The target is a cupin type-1 domain-containing protein from Gemmatimonadota: MTRWLRSSLNCTATAMVLAYGTSVSAQSAPTSATDITREQIQTVLASMGESIDRQLKIADIGGGENVGVGILHRDGDNDTDGAHRGIIHAQVTEVYIILSGGGTLLTGGDIIDPTEPSAGSILIGPTFSGQSRNGQIREISEGDVVVIPAGVLHAWTLIPDEVTYLSVRIDPHLALPAGYVNPEIR

The starting design is a 68-residue minibinder: EETKEEKEEKKERFIRMYQYAIDFMEKLIEKAKSASDADSPEGKKLIKSYEKLLEKLKKKLEKVMKSN

Structure prediction before any mutation:
């Protein structure tokens, strides 16, 4: 990080902590990786009950940014309402990594009749809900990877059997709590 | 339970959330106004619905900023 970005010209840097109680978060760099083992993923997956989405860990990657990783499971759903309601995350980009199963995924389009965002979820941050106009639908299956940028509407519109996937959650603006670890995996 | 510092930090998180949500809706409105169908009945309805939500978000931000 660069001293030339600070005013203070010459006075400064350490005393920023003293003079203004300087936050060190932007200058704190991680020194190690955060692992999520297969056993940890399976432990949380087995404990989901009726939950669809559980955060595994949220790693501080420095620079005021986080990366979260969630595990998701959805039962089969072959009888939709005919309305393809989906969600948009205002801050978080998701990368889906399909572990098993699959279905039809809707992405993009204009969001119709958006709701107010849900507040402060530790899973996905601020999220709008609405229907898609002109979104793209295609089949997604085991082994596929889908990158869903923040601002892109998405929904599973058909799940013939089940789908189980990881979601890597890229968090450039601290919507997610750094250092979170799911209680089931300590 | 919560300290004064914890309550202020929550307030700042909600302020940031509403600021990002407002910025996002403003970008959606710009995109919708730039679309080839912006002047169609469907395009106008879309823009109007976004402007309605944007207004609501701005009011919520004002309320959060004034809260103690």
């Amino acid at each position: 990080m660069t001293r030339w970005l600070r005013s203070s010209l010459n006075c400064t840097a350490t005393a920023m902590v003293l003079a203004y109680g300087t936050s060190v978060s932007a200058q704190s760099a991680p020194t190690s990786a955060t692992d999520i083992t297969r056993e940890q993923i399976q432990t949380v997956l087995a404990s989901m009950g009726e939950s669809i989405d559980r955060q595994l860990k949220i790693a501080d990657i420095g620079g005021g940014e986080n990366v979260g990783v969630g595990i998701l499971h959805r039962d089969g759903d072959n009888d939709t309402d005919g309305a393809h309601r989906g969600i948009i995350h205002a801050q978080v980009t998701e990368v889906y990594i399909i572990l098993s199963g699959g279905g039809t995924l809707l992405t993009g389009g204009d969001i119709i009749d958006p709701t107010e965002p849900s507040a402060g979820s530790i899973l996905i941050g601020p999220t709008f809900s609405g229907q898609s106009r002109n979104g793209q639908i295609r089949e997604i299956s085991e082994g596929d990877v889908v990158v869903i940028p923040a601002g892109v509407l998405h929904a599973w519109t058909l799940i013939p059997d089940e789908v189980t996937y990881l979601s890597v959650r890229i968090d450039p603006h601290l919507a997610l709590p750094a250092g979170y670890v799911n209680p089931e995996i300590r | 339970e919560e300290t004064k510092e914890e309550k202020e930090e929550k307030k700042e998180r909600f302020i940031r959330m509403y600021q990002y949500a407002i910025d996002f809706m403003e970008k959606l409105i710009e995109k919708a106004k730039s679309a080839s169908d912006a002047d169609s009945p469907e395009g106008k309805k879309l823009i109007k619905s976004y402007e309605k939500l944007l207004e609501k978000l701005k009011k919520k931000l004002e309320k959060v900023m004034k809260s103690n």

The site centers on target F128 and the proline-rich loop running from D113 to P126, flanked by strand residues I88, D110, I111 and R133. The binder meets it with two helices, the first presenting F14 through M25 and the second L46 through K60.

All structures and binding effects here are computed, and none has been tested by experiment. Each step makes substitutions in the reference, the best binder so far, and is compared with it.

## Step 1: Y20->F + A21->G + Y50->R + K60->F

Binder Y20 touches target Q91 and H173, and A21 meets target F128. Y50 hydrogen-bonds to the backbone of target I111, while K60 forms a salt bridge with target E116. Predicted affinity falls steeply, and the model cannot place the binder reliably. Losing both polar links while adding a helix-weakening glycine may be too much at once.

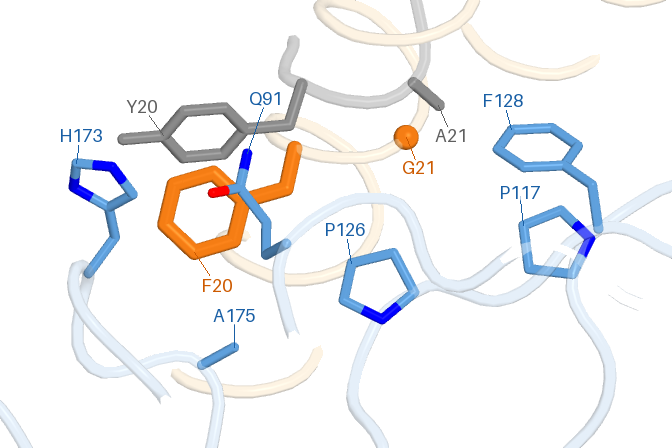
Y20->F and A21->G near target Q91, F128 and H173, with old side chains gray, new ones orange and target residues blue. These views use one predicted model apiece and draw its polar contacts as dashes; the text counts only contacts that most of the models share.

## Step 2: D37->E + L46->K + Y50->F + K56->P

Binder D37 and K56 form salt bridges with target R133 and E116, respectively. L46 rests against target D110, and Y50 against target I111 and P114. The variant is a poorer predicted binder. It sits differently, both bridges vanish, and F50 keeps the packing but lacks the hydroxyl for the hydrogen bond. Proline may also distort the second helix.

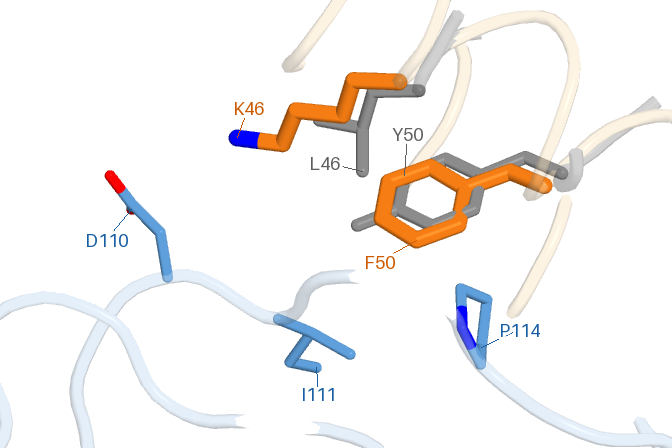
Y50->F and L46->K near target D110, I111 and P114, with the old binder overlaid on the new pose.

## Step 3: Y20->F + K56->R

Binder Y20 lies against target Q91 and H173, and K56 pairs with target E116. Predicted affinity is essentially unchanged, so the reference stays. F20 touches the same residues and R56 keeps the salt bridge, suggesting that the ring and the positive charge suffice to preserve these contacts.

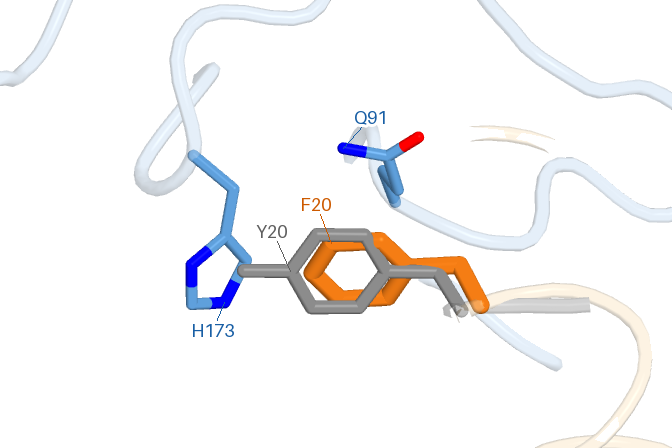
Y20->F beside target Q91 and H173.

## Step 4: A21->Y + D37->Y

Binder A21 faces target F128, and D37 pairs with target R133. By the model, this variant is far less likely to bind, and no dependable complex emerges. Tyrosine may be too bulky for alanine's space, although the loss of charge at 37 could also contribute.

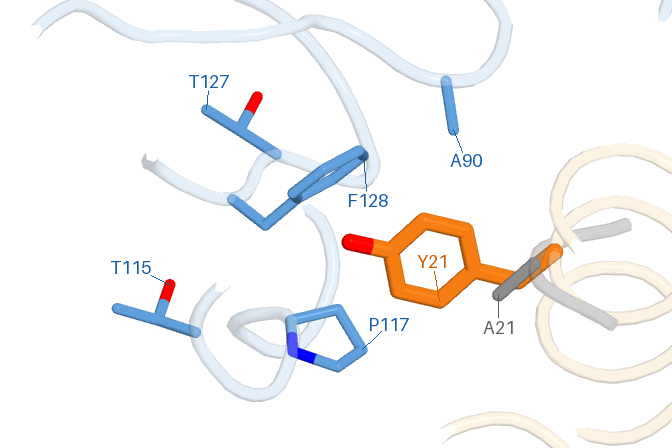
A21->Y among target A90, P117 and F128.

## Step 5: M17->F

Binder M17, in the first helix, touches target A119 and P126. The substitution is favored by the calculation and enters the reference. F17 reaches target P117, S118, I122, G125 and P126. A flat, rigid ring probably fits this loop better than flexible methionine, as aromatics often do against proline and glycine. The gain comes even though binder K56 loses its salt bridge.

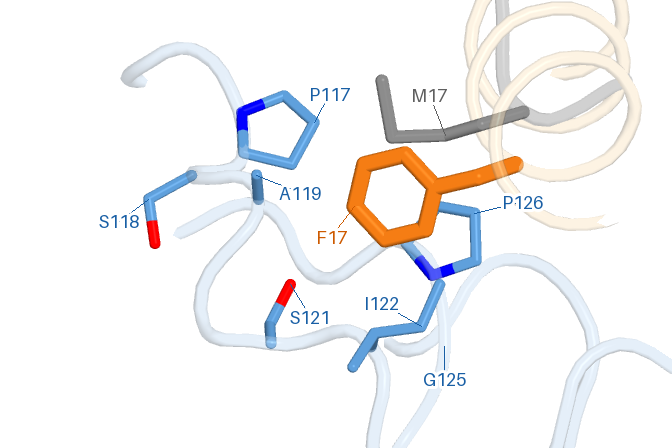
M17->F against the target loop, including P117, I122 and P126.

## Step 6: E9->A

Binder E9 has no lasting contact with the target. The variant performs about the same in silico and is not kept. Alanine makes no contact either, as expected away from the interface.

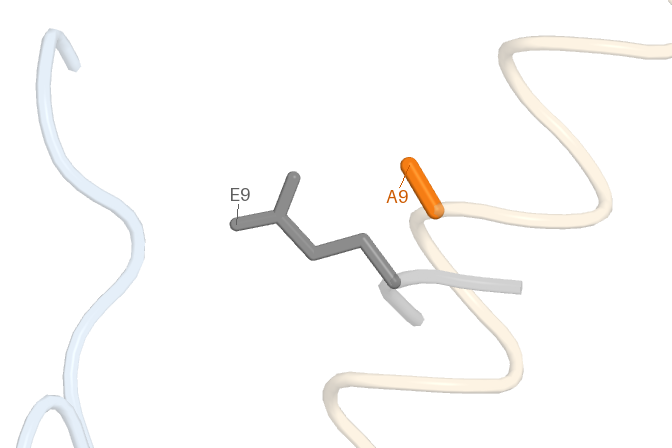
E9->A, with no target residue near enough to draw.

## Step 7: F14->Y

Binder F14 lies against target A119 and I122. Predicted affinity holds level, and the reference is unchanged. Y14 keeps the same partners, so the added hydroxyl seems tolerated without being useful.

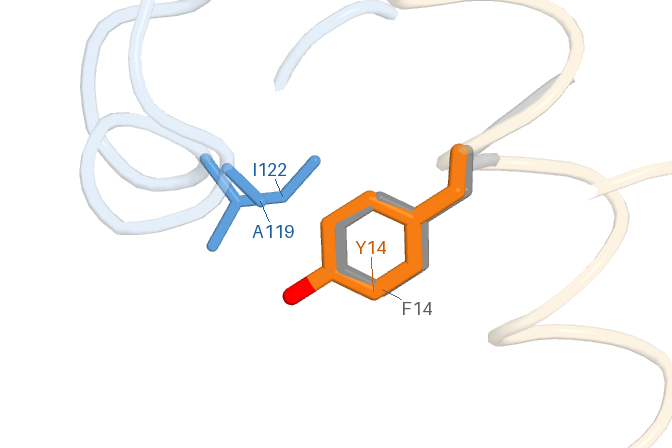
F14->Y beside target A119 and I122.

## Step 8: R16->I + K56->L

Binder R16 only grazes target L174, and K56 now only grazes target E116. The calculation has no real preference, so neither substitution is kept. I16 stays clear of the target, while L56 leans on target E116. Neither positive charge appears important in this reference.

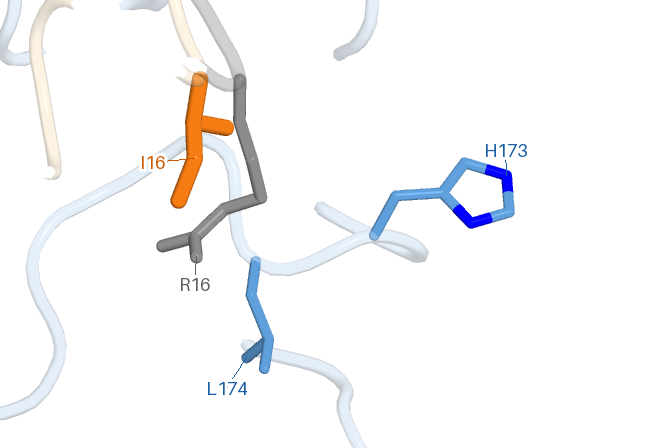
R16->I near target H173 and L174.

## Step 9: E12->D + M25->Q

Binder E12 is off the interface, whereas M25 contacts target F128. The pair is strongly disfavored by the calculation, which finds no trustworthy binding position. Putting a polar amide against that aromatic ring is the likelier cause, though aspartate could also weaken the helix.

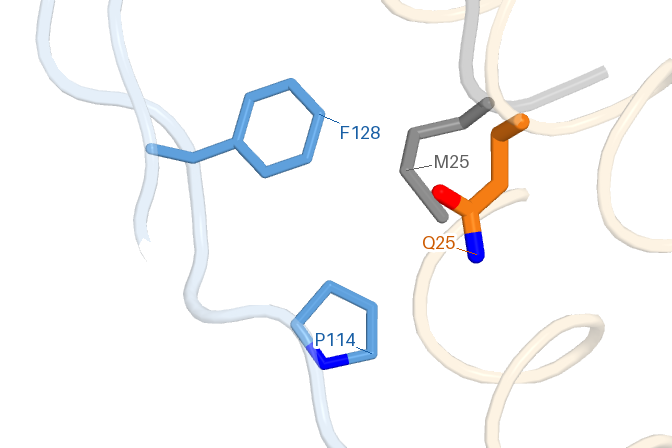
M25->Q near target P114 and F128.

## Step 10: E9->A + Y20->G

Binder E9 makes no contact, while Y20 touches target Q91, H173 and A175 and hydrogen-bonds to the H173 backbone. This variant outperforms in silico and becomes the reference. G20 merely brushes target Q91 and P126. Since E9->A alone was neutral, glycine probably supplies the gain. The contacts do not explain it, though removing the ring might let the helix settle more comfortably.

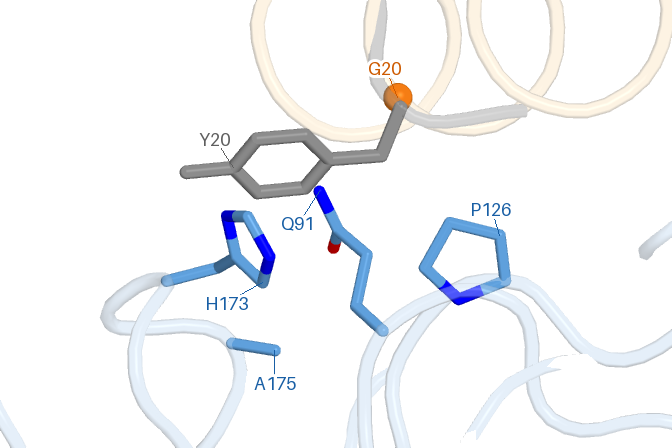
Y20->G near target Q91, P126, H173 and A175.

## Step 11: L53->F

Binder L53 sits among target P114, T115, E116 and F128. Predicted affinity falls. F53 has the same neighbors, but binder F17 loses touch with target S118 and A119. The larger ring may disturb the fit of the loop that both helices share.

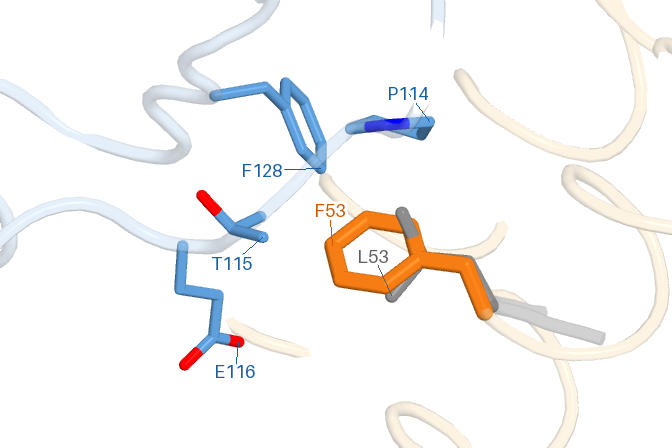
L53->F among target P114, T115, E116 and F128.

## Step 12: R13->Q + A21->P + D37->N + E42->K

Binder R13 touches target I122, and A21 meets target P126 and F128. D37 forms a salt bridge with target R133, which E42 just reaches. The result is a much poorer predicted binder. Its placement changes, Q13 and N37 lose their contacts, and K42 brings positive charge close to target R133. P21 still meets the target but may kink the helix, so several causes are plausible.

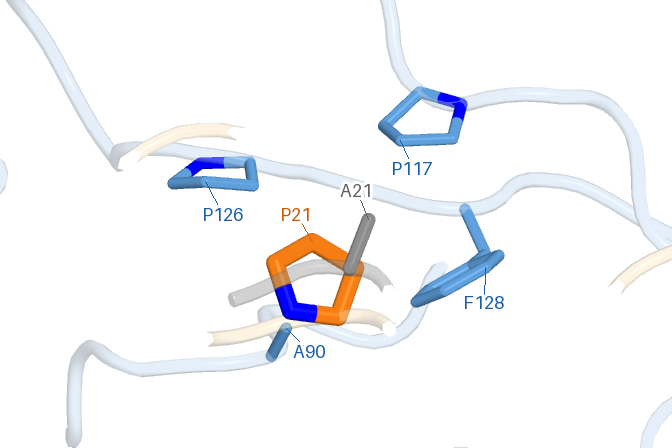
A21->P near target P117, P126 and F128.

## Step 13: A21->R + M25->I + E42->Q + L57->A

Binder A21, M25 and L57 all contact target F128. L57 also touches target P117, and E42 lies at the fringe of target R133. The variant underperforms badly in silico. R21 gains a salt bridge to target E116 and I25 still meets target F128, but A57 loses leucine's contacts and binder F17 loses target P117 and S118. The new charge pair apparently cannot make up for the lost packing.

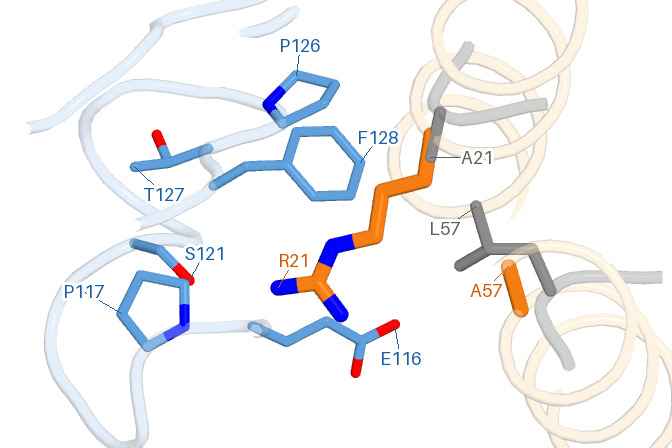
A21->R and L57->A near target E116, P117 and F128.

## Step 14: K10->L + E30->A

Neither binder K10 nor E30 engages the target. By the model, binding is about as likely as before, and the reference stands. The replacements also make no contact, which probably explains the indifference.

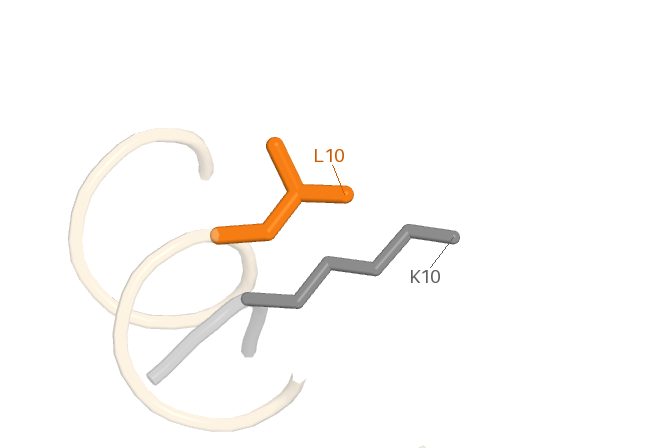
K10->L, with no target residue within drawing range.

## Step 15: E2->M + F14->Y + L46->M + M65->E

Binder F14 touches target A119 and L46 touches target D110, while E2 and M65 are off the interface. Predicted affinity rises, and all four substitutions join the reference. Y14 keeps its partner, M2 and E65 make no contact, and M46 reaches target I112 as well as D110. Methionine's longer reach is a plausible explanation, but it is never tested alone.

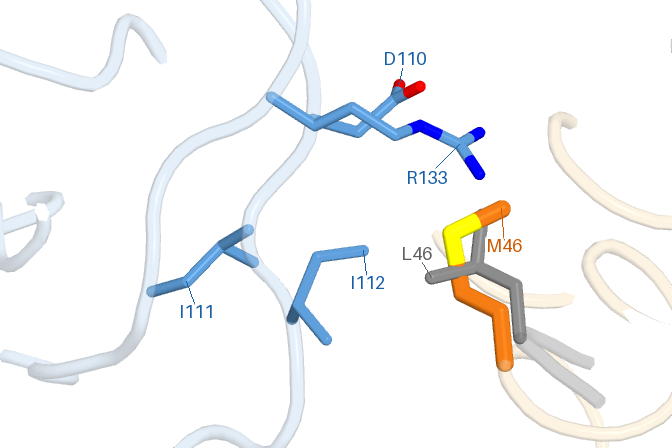
L46->M near target D110, I111, I112 and R133.

## Step 16: Y14->R + A21->V

Binder Y14 rests on target A119, and A21 on target F128. The variant is a comparable predicted binder and is not carried forward. R14 loses its contact, while V21 adds target P117 and P126, and binder L57 loses target F128. Gains and losses may cancel, and position 21 seems to have room for a small branched side chain.

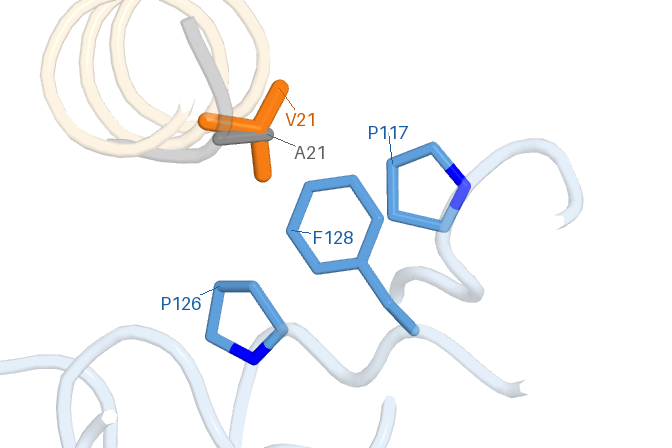
A21->V among target P117, P126 and F128.

## Step 17: F17->N + A21->I + F24->W + K60->A

Binder F17 covers the target loop between P117 and P126, and A21 meets target F128. F24 touches target I88, A90, F128 and G151, and K60 pairs with target E116. Predicted affinity drops sharply. N17 hydrogen-bonds to the backbone of target A119 and A175 but gives up target P117, S118 and G125. I21 and W24 retain the old partners, while A60 loses the salt bridge. Losing the ring at 17 is a likely contributor, alongside the lost charge and possible crowding.

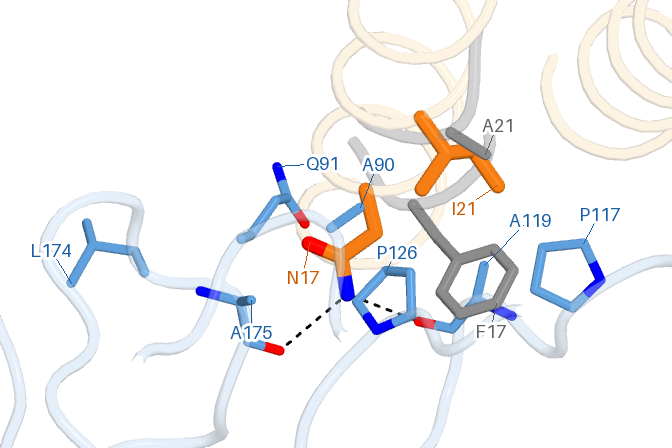
F17->N and A21->I near target P117, A119, P126 and A175.

## What the target wants

The best design overall comes from step 15: EMTKEEKEAKKERYIRFYQGAIDFMEKLIEKAKSASDADSPEGKKMIKSYEKLLEKLKKKLEKVEKSN

It carries E2->M + E9->A + F14->Y + M17->F + Y20->G + L46->M + M65->E. It is a far better predicted binder than the starting design, and its interface is modeled with confidence.

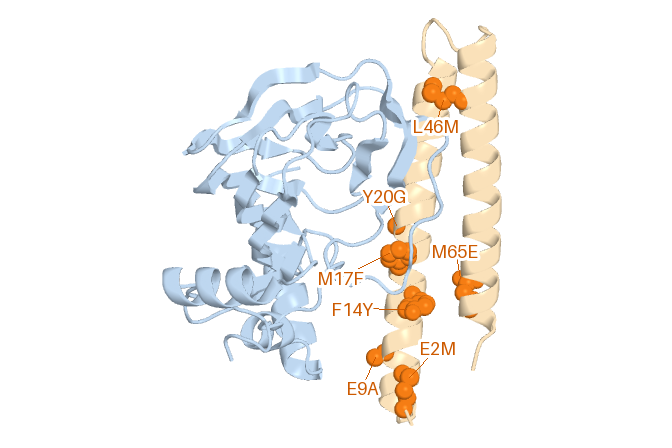
The final complex, with the target pale blue, the binder pale orange and side chains that differ from the start as orange spheres.

The predictions favor a closely fitted, mostly nonpolar face. Binder position 17 suits phenylalanine against the target loop, the one gain shown by a lone substitution. Binder A21, F24, M25, L53 and L57 surround target F128. Position 21 appears to suit a small residue, alanine or valine, and position 53 prefers leucine to phenylalanine. Glycine is favored over tyrosine at 20.

Toward the edges, binder Y14 and Y18 touch target A119, and M46 reaches target I112. The polar links in the final model join binder S49 to target D113, Y50 to the target I111 backbone, and K60 to target E116, though none is tested alone.

The calculation disfavors variants with proline in the helices, large residues at 21, polar residues at 17 or 25, alanine at 57, or positive charge beside target R133. These warnings all come from combined substitutions, so each is provisional.